Target, a NUDIX hydrolase from Halobacteria: MSEIQVTVLGIVRRGDEYLVQHLTDPSAETFYRPIGGGVQFNEPSDKTLEREFDEELGISIRAGPVVGTIENRFTWNDELAHEIVIFREASFVDDALYERSTFDGIDAGGTIEYEATWETIEDLVAGPKPLYPQGLPRLLRIGDGEGHGHLDSPTQKSARGLPL

Starting design, an 87-residue minibinder: MSEAEERRRRYMELVKRYLPRMKKFVARGELDDEALDVFTEANFILHKILSEKDASEEIVKEAREAHSEVRRLLRELLRRARERRRR

Predicted starting complex, target first:
């Protein structure tokens, strides 16, 4: 029986750049996503985000306010997935980390190593890799639009379309 | 032509219809929600085409050229939007 997941992803800024991990979906397509993970039962999402950065990167962050949410429905490994994604602002406790150009992490399952980098607005919107979840640039208020507290991502696409 | 290539062709035509809209956003220097939607959707479509191993050489070349143009237009829009904010 499939379950609806709640995920929290952290928005870490450096000037006009954002910290994103590089991931590969089952179809071998690479993409950008903010760092975070699954909210556990009875765990507030700010504590989840702090725990995920510590577990995956060994880095202490201060979780900030919620920026918005995205309801994300997609196919992953030929299975339907459904998640509510909470985006929170986040900052490094150790300011020296903002000078680092790359970060090495490992997913919460401990099996998939990844790199994270600072990416410009240009690369987030139309860069060499697509940014997931779709709709995130509008939540980040990159443009002059009205900003949104909740967005629906593009609906059920091929296995390539909507990673976690 | 396969069904997959016909689908890719339809997607490429959609991207081509977005290009004039992108140029209008650039001319106005307005980076609003509509502009973000158009640029990000074009980028997603082009990456999808480029990721499909059975895509023809012809459409892969078209998609790469279009992606370069989308990036060029976005870079210019960002530049103009910053200049408008400084006034």

The target site includes a helical stretch from I121 to A126, the loop that follows from G127 to G135, and P137, R138 and I142 beyond it. The binder meets this surface mainly with helices 2 and 3. Residues numbered above 100 belong to the target, and the rest to the binder unless stated. All structures and changes in binding here are computed, not measured. Each candidate is built on, and compared with, the best design so far, called the working design.

Predicted affinity after T40F stands far below that of the working design. T40, on helix 2, rests against target V125, and with phenylalanine there the binder cannot be placed reliably. The ring is probably too large for the space.

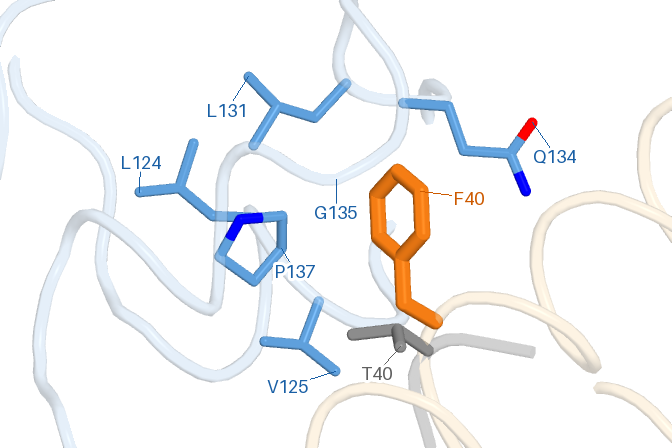
T40F, with the old side chain in gray, the new one in orange, and target residues including V125, Q134 and P137 in blue. Throughout, dashed lines are the polar contacts of just the one model drawn; the text goes by what most predictions agree on, which may be fewer bonds.

Modelling D33E, L36R, T40Q and H47S against the target places this candidate far below the working design. The original residues line helix 2: D33 pairs with R138, L36 covers P137 and R138, T40 meets V125, and H47 hydrogen-bonds to the G127 backbone. No dependable complex emerges, so the damage cannot be divided among the swaps.

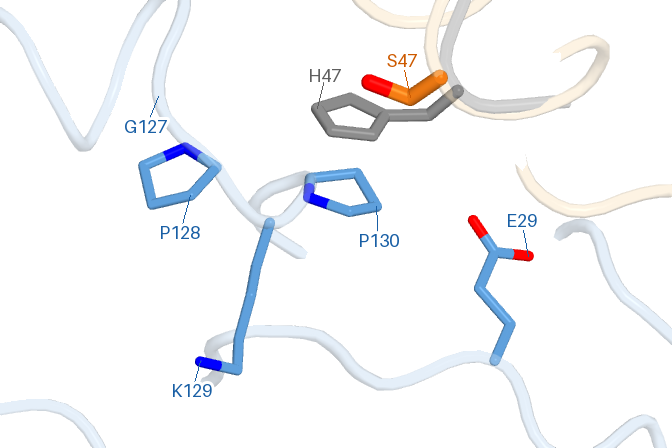
H47S laid onto the earlier design's pose, with target E29 and G127 to P130.

The L31G, N43H, F44P, R71A mutant is predicted to bind far less avidly than the working design. Beforehand, L31 touches I142, N43 touches A126, F44 lies on P130, L131 and Q134, and R71 forms salt bridges with E122 and D123. The mutant has no clear binding mode. A proline may disrupt helix 2, though the lost arginine could matter as much.

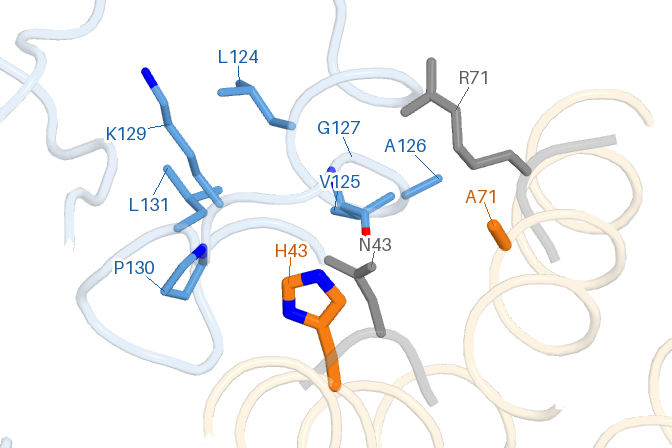
N43H and R71A near target V125, A126 and G127.

E52D, modelled on the target: probable wash. Neither acid at this loop position holds a lasting contact. Elsewhere, Y11 reaches L162 and L164 while S51 leaves target E29, with no evident net effect. The swap is not kept.

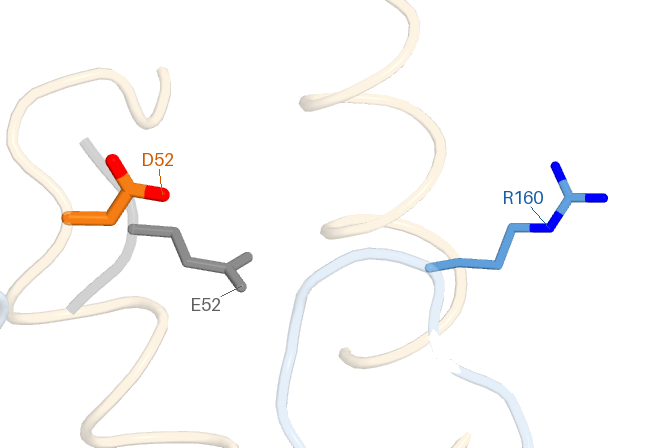
E52D with target R160.

Computed affinity after D37Q, E52R, L74K and R82I falls far below that of the working design. D37 gives up the charge that pairs with R138, and lysine replaces a leucine lying against E122 and V125. The other two positions had little or no contact. The new complex is too uncertain to read, but placing a charge against V125 is a plausible cost.

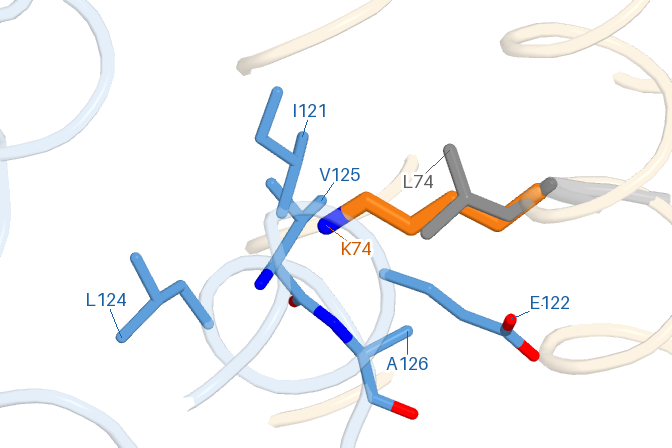
L74K laid onto the earlier design's pose, with target I121, E122, V125 and A126.

Prediction places L74F far above the working design. Leucine at this helix 3 position reaches E122 and V125, and phenylalanine keeps both while extending to I121 and A126. The broader ring appears to cover the nonpolar face of the target helix more fully. This candidate becomes the working design.

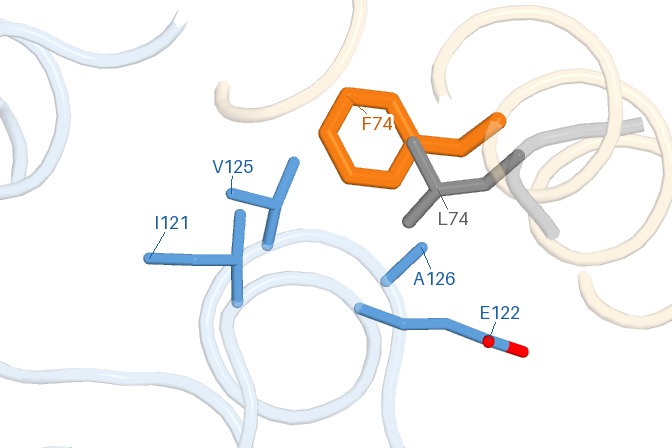
L74F against target I121, E122, V125 and A126.

The L14F, Y18D, L31G, R75E mutant is expected to bind far less avidly than the working design. Glycine loses the hold of L31 on I142, G143 and D144. E75 faces the acidic E122 without the former salt bridge, and R71 loses its bonds to E122 and A126. On helix 1, F14 and D18 pick up R160, which apparently does not compensate.

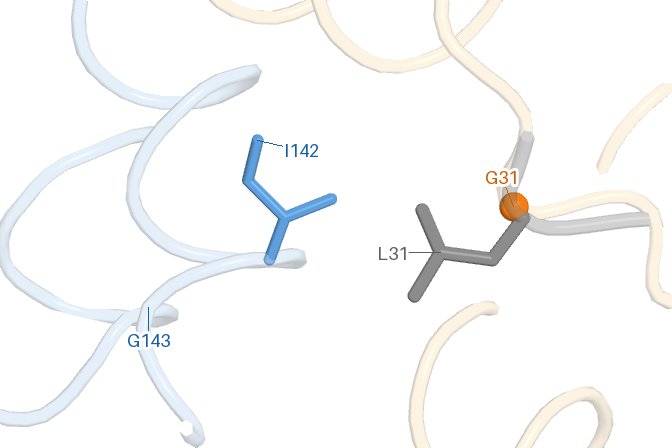
L31G beside target I142 and G143.

R7E on the target: little or no predicted change. R7, on helix 1, only grazes L164, and glutamate makes no stable contact, so the charge here seems unimportant. The working design stays as it is.

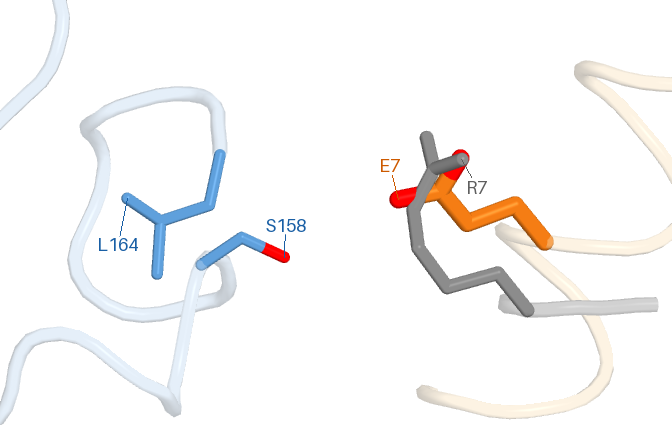
R7E with target S158 and L164.

Predicted affinity after Y11W, D37Q, E41Q and F44Q stands below that of the working design. Q44 gains hydrogen bonds to Q134 and the L131 backbone, W11 bonds to the P163 backbone, and Q41 makes only faint contact. Q37, however, loses the salt bridge to R138. That loss may outweigh the new bonds, although it is not tested alone.

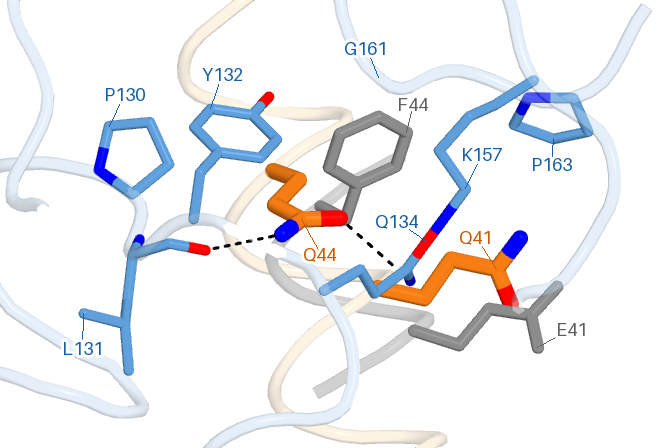
F44Q and E41Q near target P130, L131, Y132, Q134 and P163.

Modelling puts the candidate with D32M, D33E, R71D and R85A far below the working design. E33 retains the R138 salt bridge but lets go of G145 and E146, M32 is out of contact, and A85 loses a bond to the G143 backbone. The likeliest cost is R71D, which removes the bridges to E122 and D123 and brings an acid near them.

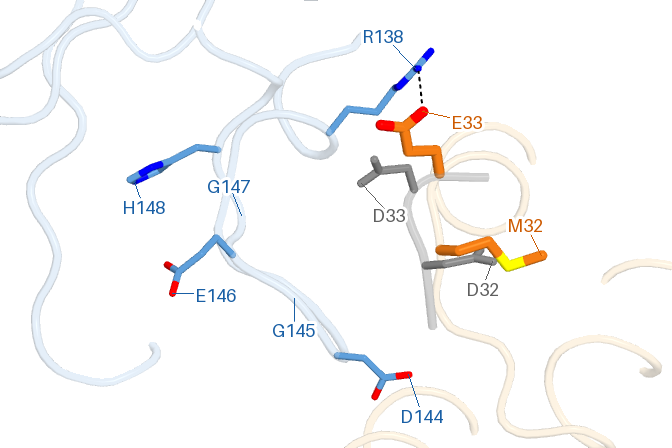
D33E and D32M beside target R138 and D144 to H148.

The R7M, E41R, V70A, F74K mutant is expected to bind much more weakly than the working design. R7, E41 and V70 have at most glancing contacts, whereas F74 covers the target helix. No trustworthy placement is found, as with the earlier candidate carrying K74. This casts suspicion on the lysine without isolating it.

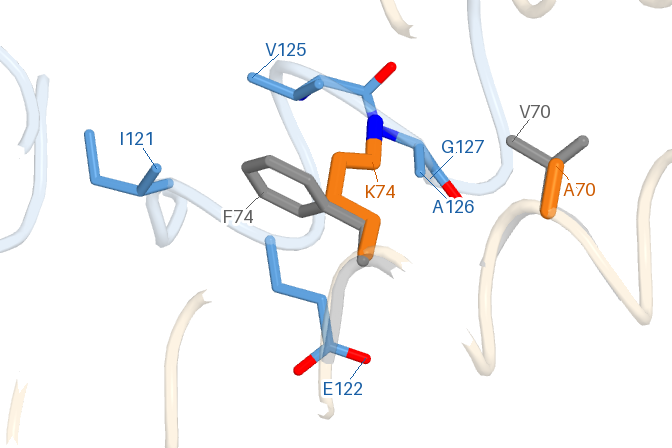
F74K and V70A laid onto the earlier design's pose, with target I121, E122, V125 and A126.

Y18H, N43V, H67E and R82I, modelled on the target: probable severe impairment. V43 still touches A126 but cannot replace the hydrogen bond from N43 to the V125 backbone. E67 loses the bond from H67 to the G127 backbone, and nearby R71 loses its salt bridges. Positions 18 and 82 are barely involved, so the damage likely lies in this polar network.

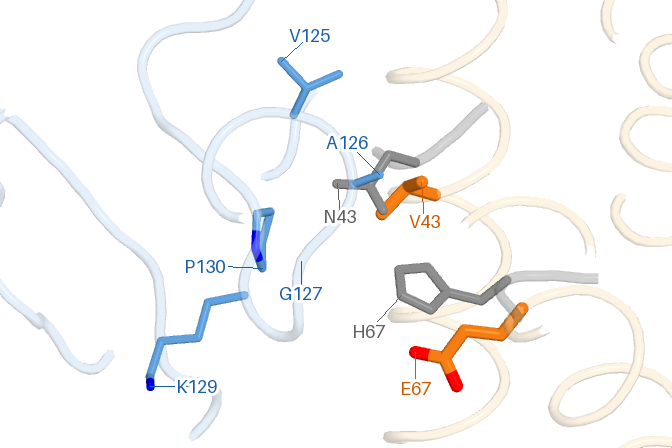
N43V and H67E near target V125, A126 and G127.

Computed affinity after R85A is about level with that of the working design. The hydrogen bond from R85 to the G143 backbone disappears, suggesting that this contact at the end of helix 3 is worth little. The swap is not carried forward.

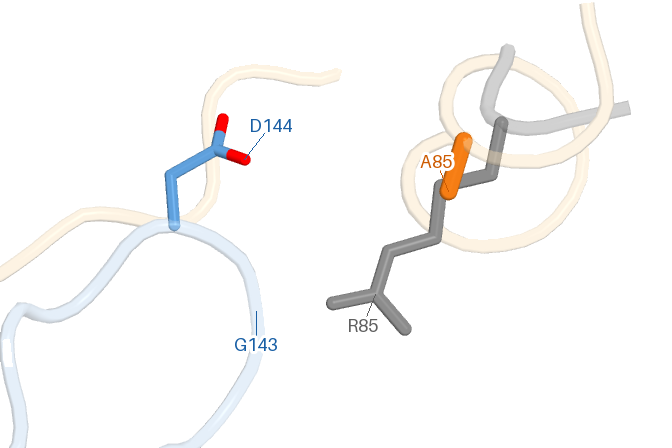
R85A beside target G143 and D144.

Prediction ranks the candidate with E41K, F44L, L78F and R84M far below the working design. L44 rests on P130 and Y132, K41 skims Q134, F78 keeps the leucine's partners I121 and E122, and M84 loses a salt bridge to D144. R71 also parts from E122, and F74 from A126. A bulkier residue 78 may unsettle its helix 3 neighbours, but the cause is not isolated.

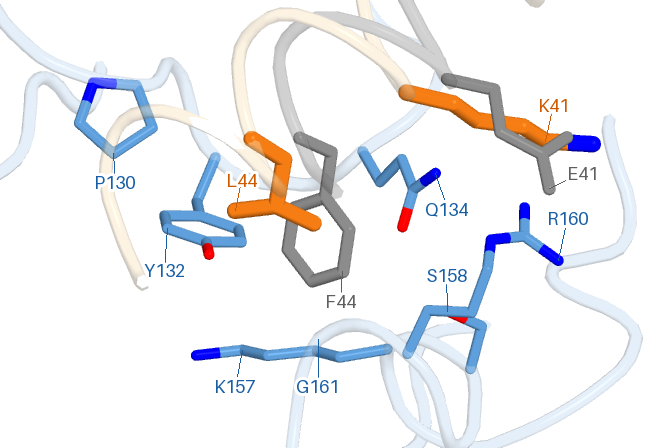
F44L and E41K near target P130, Y132 and Q134.

The K23R mutant is predicted to bind much as the working design does. This helix 1 position keeps its positive charge, and neither side chain stays in touch with the target. The swap is left out.

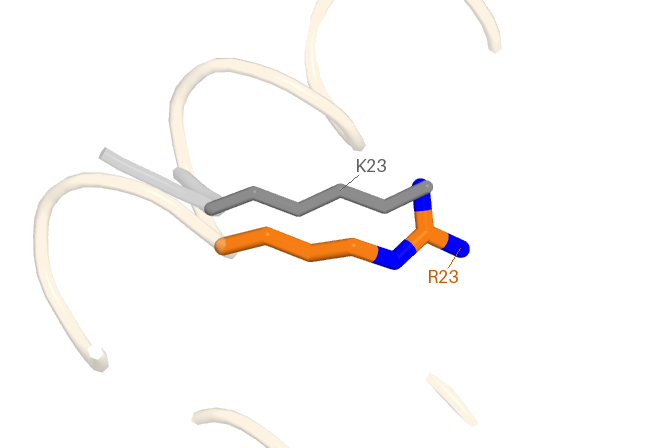
K23R, with no target residue close enough to be drawn.

R7E, T40S, F44A and L50M, modelled on the target: probable improvement. F44 lies against Y132 and Q134, whereas A44 only brushes these, P130, L162 and target E29. S40, like the threonine, lightly touches V125 and P137, and it adds Q134. E7 grazes G161 and M50 has no lasting contact. Smaller side chains may let helix 2 settle better, though the contacts do not clearly explain the gain. All four swaps enter the working design.

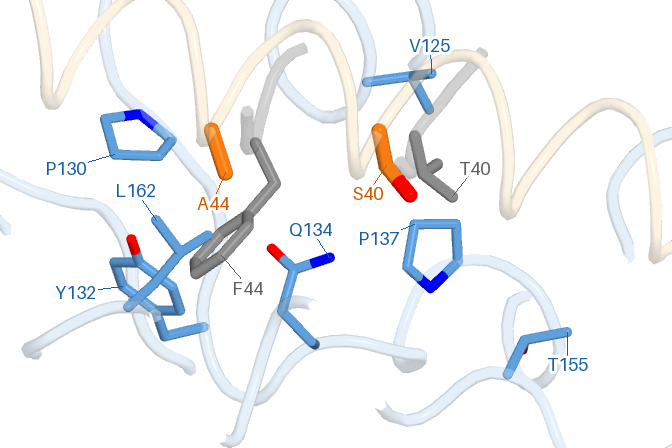
F44A and T40S near target V125, P130, Y132, Q134 and P137.

Predicted affinity after E7D, A44F, R71K and F74S stands far below that of the working design. No reliable complex is found. E7 has only a glancing contact to lose, and phenylalanine at 44 fits in earlier designs, so suspicion falls on helix 3. Serine is probably too small and polar to cover I121, V125 and A126 as F74 does, and lysine may not reproduce the bonds from R71 to E122, D123 and A126. None of these swaps is kept.

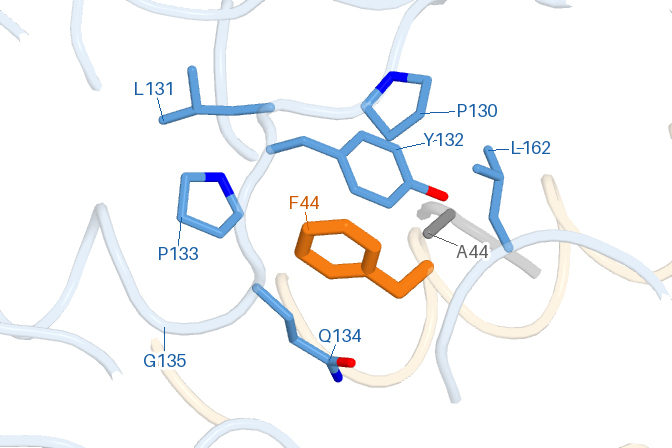
A44F near target P130, L131, Y132 and Q134.

The best design carries R7E, T40S, F44A, L50M and L74F. Its interface is modelled with confidence, and it is predicted to bind far better than the starting design.

Final sequence: MSEAEEERRRYMELVKRYLPRMKKFVARGELDDEALDVFSEANAILHKIMSEKDASEEIVKEAREAHSEVRRLFRELLRRARERRRR

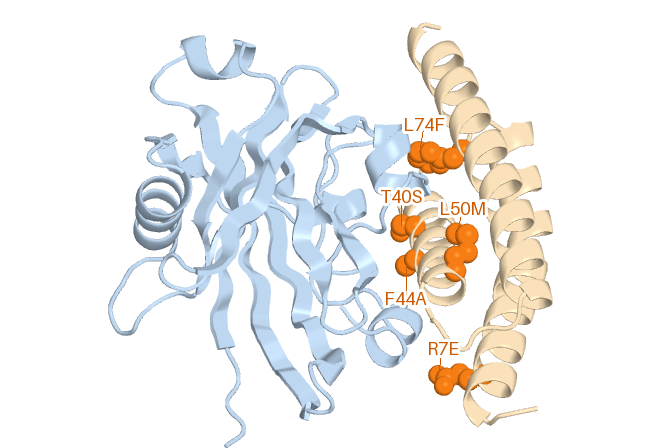
The whole final complex, with the target in pale blue, the binder in pale orange, and the side chains that differ from the start as orange spheres.

The predictions favor a binder that covers the nonpolar face of the target helix and matches the charges on either side. The clearest preference is for phenylalanine at 74, over I121, V125 and A126, with L78 alongside. Arginines at 71 and 75 meet the acidic patch of E122 and D123, while aspartates at 33 and 37 pair with R138. N43, H47 and H67 supply hydrogen bonds to the backbone of V125 and G127, and L31 and L36 give nonpolar cover around P137 and I142. Small residues suit 40 and 44, although their benefit appears only in combination with other swaps. Positions 7, 23, 52 and 85 tolerate the single swaps tried.

The predictions disfavor a bulky ring at 40. Candidates with several swaps also suggest, less directly, avoiding a charged or small polar residue at 74, acids at 71 or 75, loss of the charge at 37, and side chains that give up the hydrogen bonds to V125 and G127.